Designing a minibinder for the Ig-like domain of human Protogenin

The surface this binder covers, on an Ig-like domain of human Protogenin, is made of several beta strands and the loops beside them, with a mixture of hydrophobic, polar and charged side chains.

The target sequence is: PTIIAGPQNITTSLHQTVVLECMATGNPKPIISWSRLDHKSIDVFNTRVLGNGNLMISDVRLQHAGVYVCRATTPGTRNFTVAMATLT

The starting design, a 94-residue minibinder, is: MRIFDKKSGKYIDLPKGIHAYQAYLPDGNVILIQRMREGNNFIIKVELLGRTKFFKTTIPDDFDPDEADIIVFIDENDNPTVEIDGVPVAEIPQ

A model of the two together, with the target as the first chain:
């Protein structure tokens, strides 16, 4: 799979809403998945994965700072592509 | 974890080590799944067709969500349910 729009590093203020972009192409259509590089959980109440694959983080707090990893995986295979971005 | 789509009878395997997923069901609908560990609570959020459901269960300290058999079932009416190791997980209010 190919990531055509990957996340970009963002510096933001507390309580803002940010969007980390991850759009990919492939056939079959890739699974978009998000994780933190530090392996901590992503907060399900302040964070939404959007229908296009982007990750929206509402009401940004200090605990949301870190490196986020987008992974585009071809379904049923181990083939994937990754992109990373830091939220400060 | 994996998704079972009853309409097609197919499983969709989701990558391990990941907390948030955007995937396509065989009928082309987008399903959005997130998981979170909060202490001894494990929460799964499923969004499908504009509807969002939360599922919550208590887990032991050594629970490994990548070793557990977590299945998100999508019935013929596009209603999600969740089982962990064959045990149904209760839906909670949003």
């Amino acid at each position: 799979p190919t990531i055509i729009a990957g996340p970009q590093n963002i510096t933001t203020s507390l309580h803002q809403t940010v969007v980390l972009e991850c759009m990919a192409t492939g056939n079959p259509k890739p699974i978009i998945s998000w994780s933190r590089l530090d392996h901590k959980s992503i907060d399900v109440f302040n964070t939404r994965v959007l229908g296009n694959g982007n990750l929206m983080i509402s009401d940004v707090r200090l605990q949301h700072a870190g490196v986020y990893v987008c992974r585009a995986t071809t379904p049923g295979t181990r083939n994937f592509t990754v992109a990373m971005a830091t939220l400060t | 974890m994996r998704i079972f789509d009853k309409k097609s009878g197919k499983y969709i395997d989701l990558p391990k080590g990941i907390h948030a997923y955007q995937a396509y069901l065989p009928d082309g609908n987008v399903i959005l799944i997130q998981r979170m560990r909060e202490g001894n609570n494990f929460i799964i959020k499923v969004e499908l067709l504009g509807r969002t459901k939360f599922f919550k269960t208590t887990i032991p300290d050594d629970f490994d969500p990548d070793e557990a058999d977590i299945i998100v079932f999508i019935d013929e009416n596009d209603n999600p349910t969740v089982e962990i190791d064959g045990v149904p997980v209760a839906e909670i209010p949003q």

All structures here are computed predictions, and every outcome is calculated from the modelled interface rather than measured. Edits are always to the binder. Each variant is built on and compared with the reference, the best design so far. The first reference is the starting design, which cannot be placed reliably on the target.

What happens when Tyr24Asp in strand 3 is combined with Gln34Trp in strand 4, where neither old residue has an assignable contact? The variant is predicted to bind more weakly and is set aside. Its placement is also uncertain, so contacts cannot explain the loss or tie it to either edit.

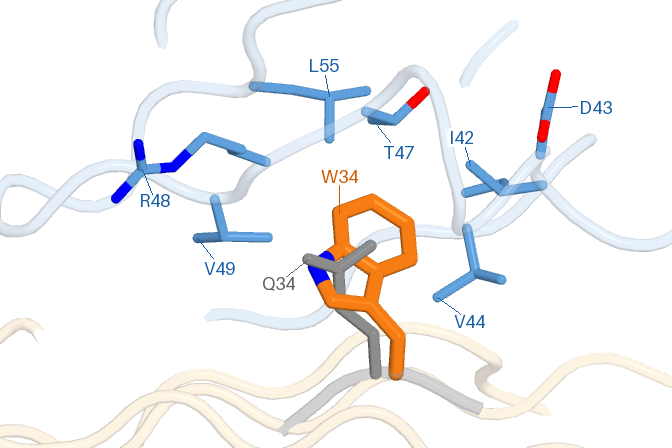
Gln34Trp is shown with the old side chain in gray, the new one in orange and target residues, including Thr47, Arg48 and Val49, in blue. Only one of the repeated predictions is pictured each time, with dashes for its possible hydrogen bonds; the description keeps to bonds found in a majority of the models.

How does Ala23Tyr fare, putting an aromatic ring on a small strand 3 residue with no established partner? The modelled interaction gets weaker, and alanine stays. The ring may be too bulky, but without a dependable complex that is a guess.

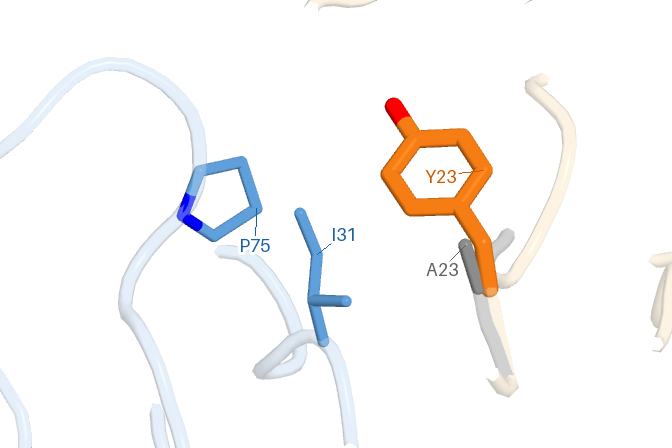
Ala23Tyr is shown with target Ile31 and Pro75.

What does Ala23Glu do, giving the same alanine a negative charge? This edit is computed to be unfavorable, and the binder's position remains unresolved. Since both an aromatic and an acidic replacement lose ground, the site may prefer a small side chain.

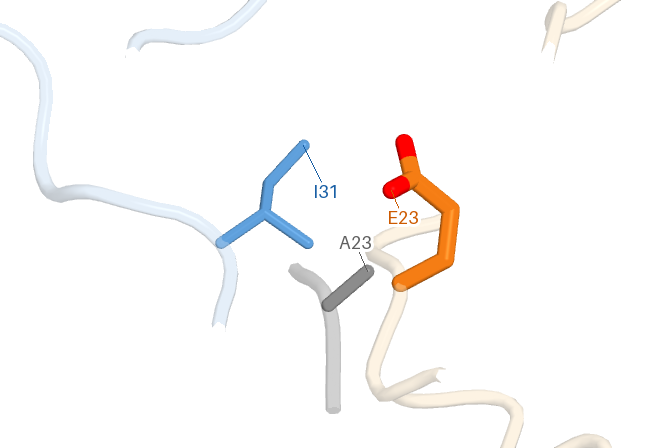
Ala23Glu appears beside target Ile31.

What follows from Lys45Ala, which trims a long, positive side chain in strand 5 whose partners are still undefined? Predicted binding weakens, so lysine is retained. Either its charge or its reach could matter, and there is no trustworthy arrangement of the chains to tell which.

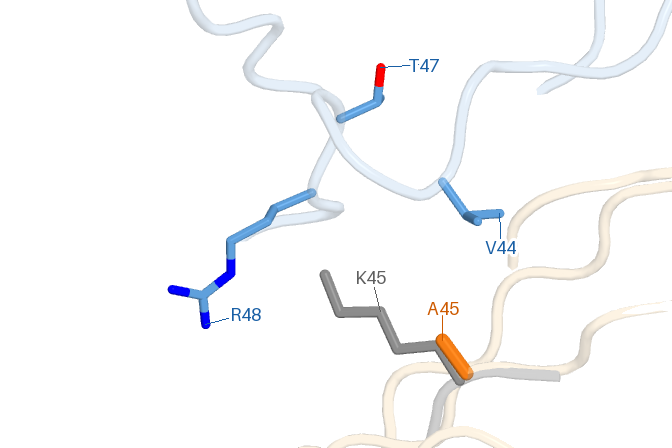
Lys45Ala is drawn with target Val44, Thr47 and Arg48.

How does the design respond to Leu14Asn in a loop together with Arg37Trp in strand 4, again with no contacts to go on? The modelled interaction is about the same, and neither edit is kept. The binder still lacks a settled position, and the edits could be neutral or could offset each other.

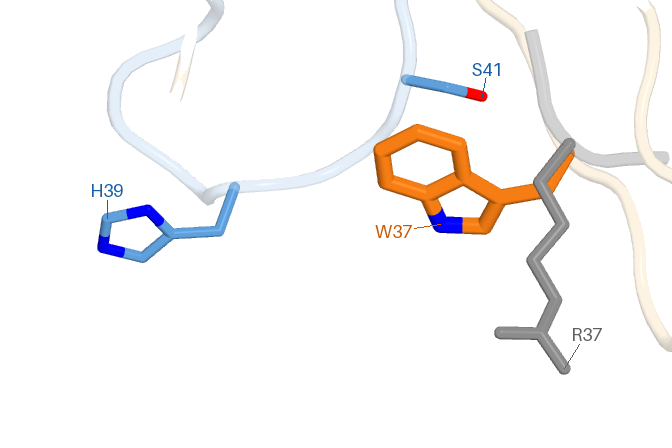
Arg37Trp is shown near target His39 and Ser41.

What is the effect of His19Phe, which swaps a polar ring of unknown contacts for a hydrophobic one in strand 3? The modelled interface improves, and this variant becomes the reference. The binder now has a credible position, with the backbone of Phe19 hydrogen-bonded to that of target Trp34. Histidine has the same backbone groups, so phenylalanine probably helps indirectly, its nonpolar ring settling the strand against the target.

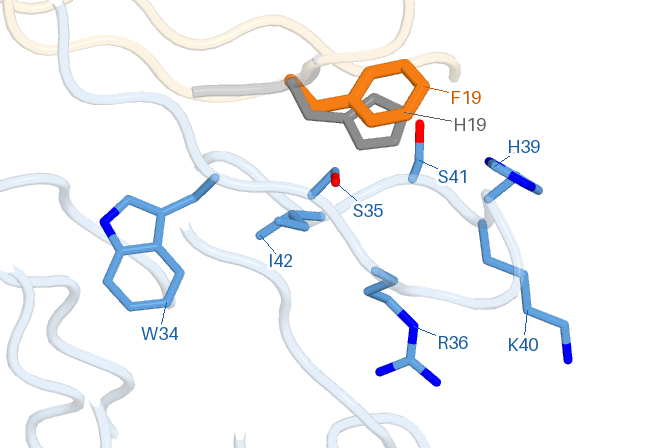
His19Phe is shown among target residues including Trp34, Ser35 and Ile42.

What does Phe19Asp do to this residue and its backbone bond with target Trp34? The variant is predicted to bind more weakly, so Phe19 stays. The binder can no longer be placed with confidence. A short, charged side chain is probably costly to bury and a poor substitute for the ring.

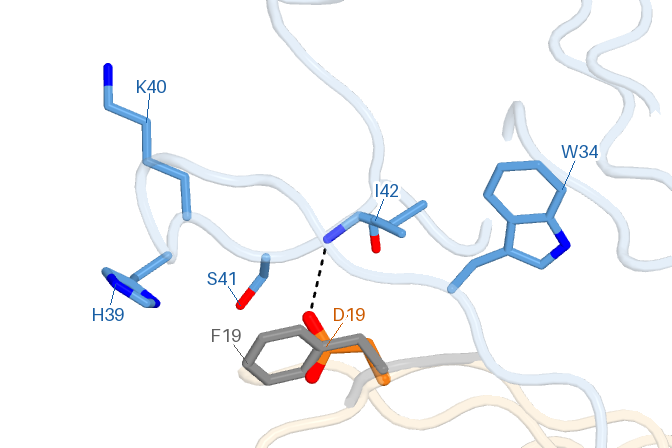
Phe19Asp is drawn with target residues including Trp34, Ser41 and Ile42.

What comes of pairing Pro15Leu with Glu47Trp, when the loop proline rests against target Ile31 and Thr73 and the strand 5 glutamate forms a salt bridge with target Arg48? The modelled interface deteriorates sharply, and both edits are dropped. No reliable docking remains. Tryptophan cannot supply the charge pair, and leucine may loosen a loop that proline stiffens, but their shares of the loss cannot be separated.

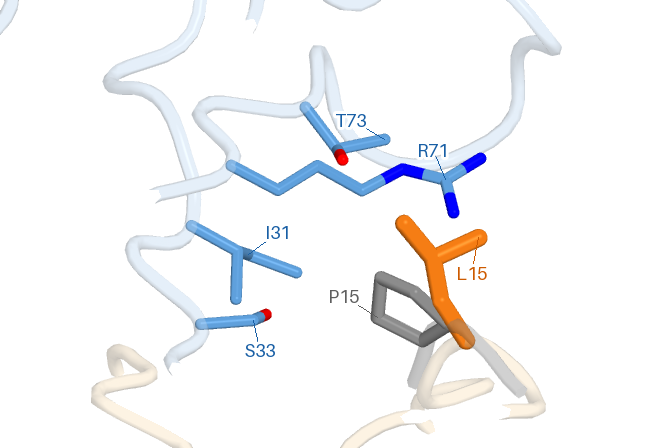
Pro15Leu is shown with target Ile31, Ser33, Arg71 and Thr73.

How does Ile18Gly fare, removing a loop side chain that lies against target Ser33 and Trp34? This variant is predicted to bind much more tightly and becomes the reference. Gly18 only grazes target Trp34 and Ser35, so its own contacts do not account for the gain. Less bulk or greater backbone freedom may let the adjoining strand 3 sit better on the target.

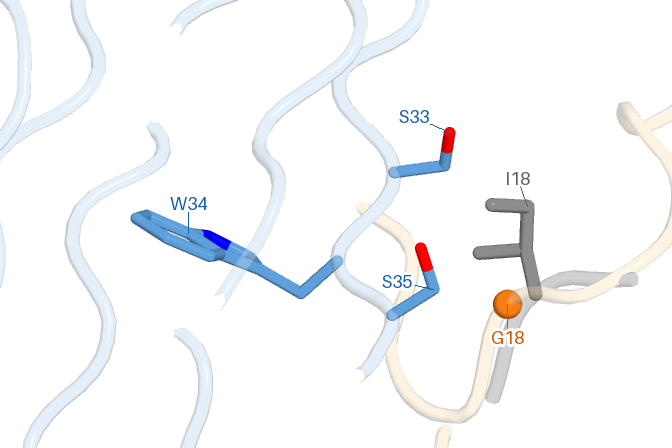
Ile18Gly appears with target Ser33, Trp34 and Ser35.

What does Ala90Glu do at a loop position that has no lasting contact with the target? Predicted binding is essentially unchanged, and the reference stands. Glutamate finds no regular partner either, which probably explains why the added charge matters so little.

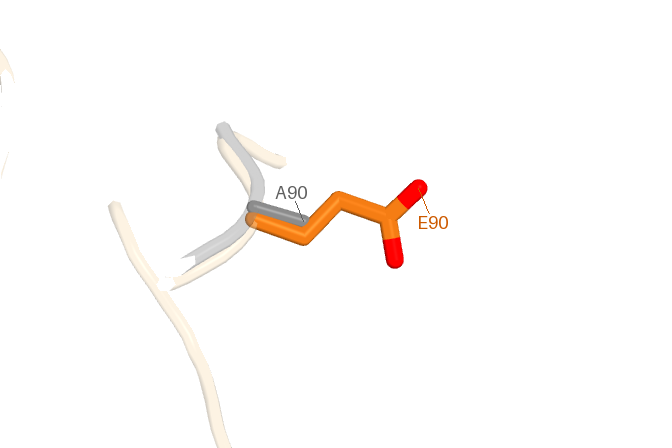
Ala90Glu is shown with no target residue close enough to draw.

What happens with Asp13Glu, which lengthens an acidic strand 2 residue that just brushes target Ile31? The modelled interaction holds about level, and the edit is not adopted. Glu13 makes the same marginal contact with the same charge, so the target presumably sees little difference.

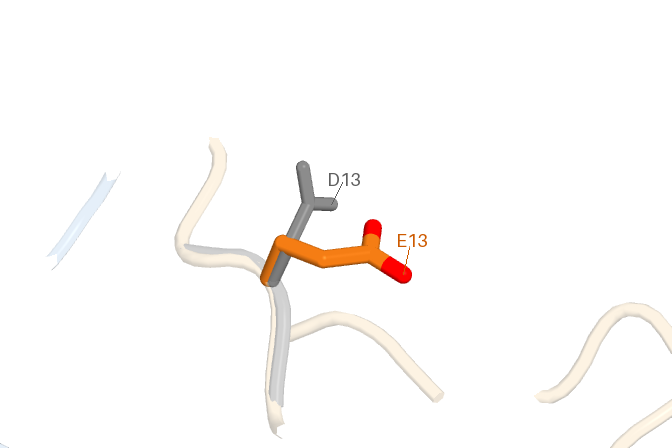
Asp13Glu is shown without target residues, none being within drawing range.

How does Glu76Leu turn out, making a loop residue hydrophobic where it has no consistent target partner? The edit is computed to be roughly neutral and is left behind. Leucine also stays out of steady contact, so it likely has no target surface to bury itself against.

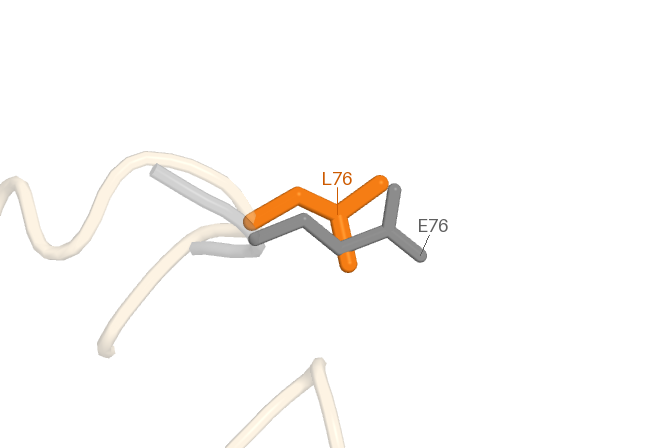
Glu76Leu is pictured with no target residue near enough to include.

What follows from Arg35Met in strand 4, where arginine lightly touches target Ser41, Ile42 and Val44? There is little change in predicted binding, and arginine remains. Methionine skims target Ile42 and Val44, apparently too lightly to profit from their hydrophobic character.

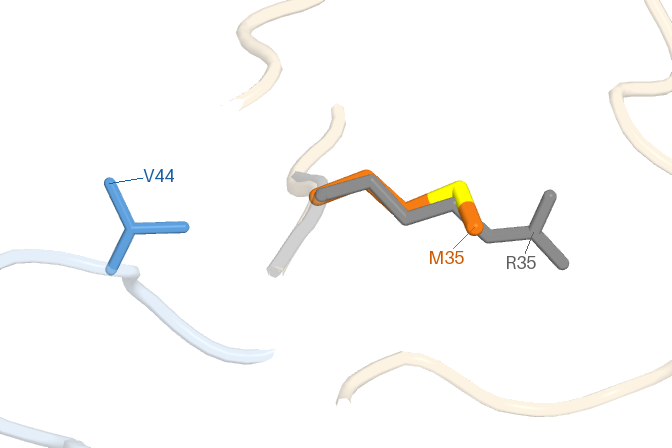
Arg35Met is drawn beside target Val44.

What is the effect of Leu14Phe on a loop residue that leans on target Ile31? The modelled interface is about as good as before, so the reference keeps leucine. Phe14 still meets target Ile31, while binder Gln22 loses its hydrogen bond to the backbone of target Gly51 and binder Ile43 parts from target Phe45. Either hydrophobic residue seems to serve at this position, with no net benefit from the larger one.

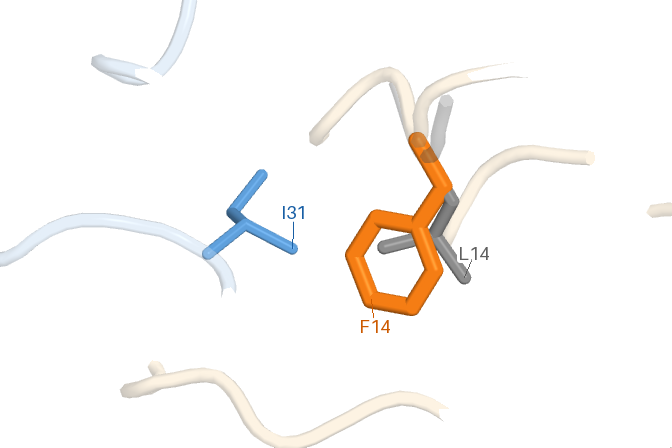
Leu14Phe is shown with target Ile31.

How do Tyr21Arg and Ala23Gly fare together in strand 3, where the tyrosine lies on target Ser33 and the alanine on target Ile31? The modelled interaction gets far weaker, and the pair is rejected. Arg21 still reaches target Ser33, but Gly23 has no stable contact. Binder Leu14 loses target Ile31, and binder Gln22 loses its packing against target Gly51 and Gly53, although it gains a hydrogen bond to the backbone of target Ile32.

Glycine may uncover the target's hydrophobic Ile31 and loosen the strand, which would fit the earlier losses if position 23 suits a side chain of about alanine's size. Losing the aromatic ring at position 21 could matter just as much.

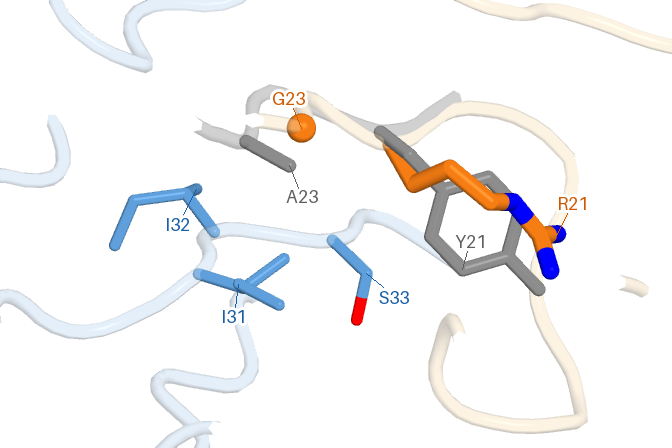
Tyr21Arg and Ala23Gly are shown with target Ile31, Ile32 and Ser33.

What happens when Tyr21Trp is joined by Ala90Glu, with the tyrosine resting on target Ser33 and the alanine lacking a steady partner? The variant is predicted to bind more tightly, and both edits pass into the new reference. Trp21 keeps the contact with target Ser33, while Glu90 remains unengaged. Because Ala90Glu alone makes little difference, tryptophan is the likely source of the gain, perhaps because its broader ring covers the same spot more fully.

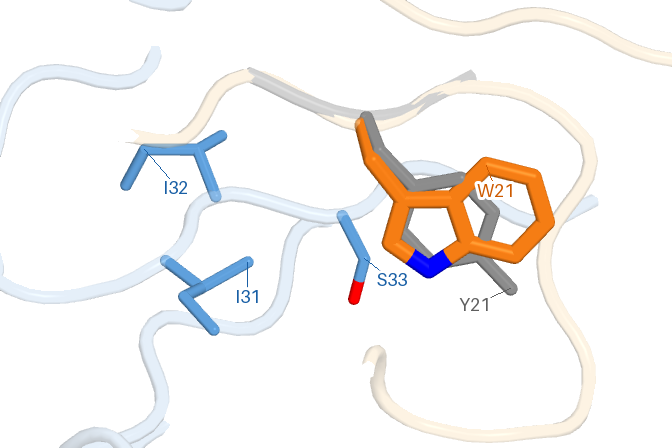
Tyr21Trp appears with target Ile31, Ile32 and Ser33.

Binder Phe19 now bonds to the backbone of target Trp34 and nestles against target Trp34, Ser35, Ile42, Leu55 and Tyr68, while binder Thr58 in strand 6 has no regular partner, so what do Phe19His and Thr58Lys do together? The modelled interface deteriorates greatly, and the reference is kept. His19 preserves the backbone bond and touches target Ser35, Ser41 and Ile42, but no longer packs with target Trp34, Leu55 or Tyr68. Elsewhere, binder Gln34 and Lys45 lose their packing against target Arg48 and Val44, respectively, and the backbone of binder Arg37 loses its hydrogen bond to target Ser41.

Lys58 makes no steady contact, though its effect is not isolated. Taken with the earlier gain from His19Phe alone, the result suggests that a polar ring is a poor match for this largely hydrophobic patch.

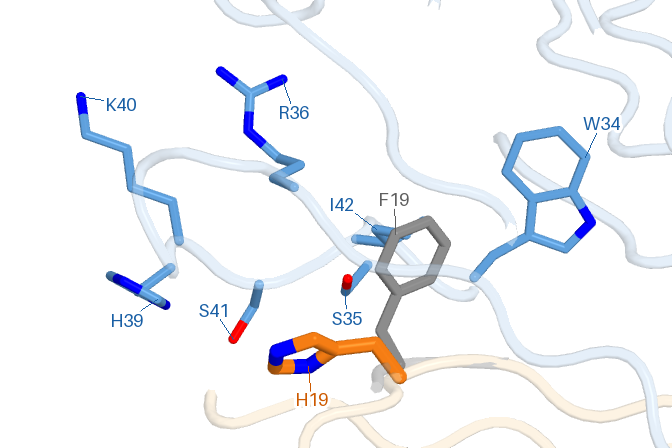
Phe19His is drawn with target residues including Trp34, Ser35, Ser41 and Ile42.

The best design overall carries Ile18Gly, His19Phe, Tyr21Trp and the apparently neutral Ala90Glu. It is predicted to bind far more tightly than the starting design, and its interface is modelled with confidence.

Its sequence is: MRIFDKKSGKYIDLPKGGFAWQAYLPDGNVILIQRMREGNNFIIKVELLGRTKFFKTTIPDDFDPDEADIIVFIDENDNPTVEIDGVPVEEIPQ

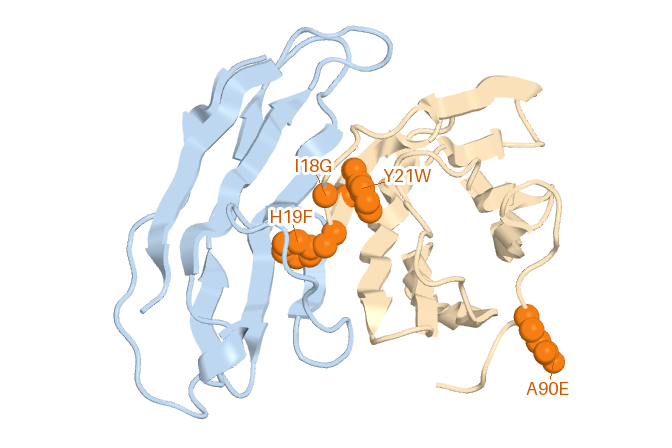
The final complex is shown with the target in pale blue, the binder in pale orange and the side chains that differ from the start as orange spheres.

The predictions favor a binder whose strand 3 pairs with a target strand, through backbone hydrogen bonds from binder Phe19 and Ala20 to target Trp34 and from binder Gln22 to target Ile32. Along this stretch of the binder they favor glycine at position 18, a hydrophobic ring at 19, a broad aromatic at 21 over target Ser33, and alanine at 23 against target Ile31. Binder Leu14 and Pro15 add nonpolar cover to that same isoleucine.

Neighboring strands complete the modelled interface. Binder Gln34 and Lys45 offer hydrogen bonds to the target backbone, and binder Glu47 pairs with target Arg48, although only the lysine is tested alone. The binder's hydrophobic Leu32 covers target Val49 and Leu50, and its Met36, Ile43 and Phe54 gather around target Phe45, contacts that no edit probes directly.

The predictions argue against polar or charged residues at binder position 19, bulky or acidic ones at 23, and trimming Lys45 to alanine. They also disfavor the paired replacements tried at positions 15 and 47, 21 and 23, and 24 and 34. Little is expected from edits like those at binder positions 13, 35, 76 and 90, which lie at the fringe of the interface or beyond it.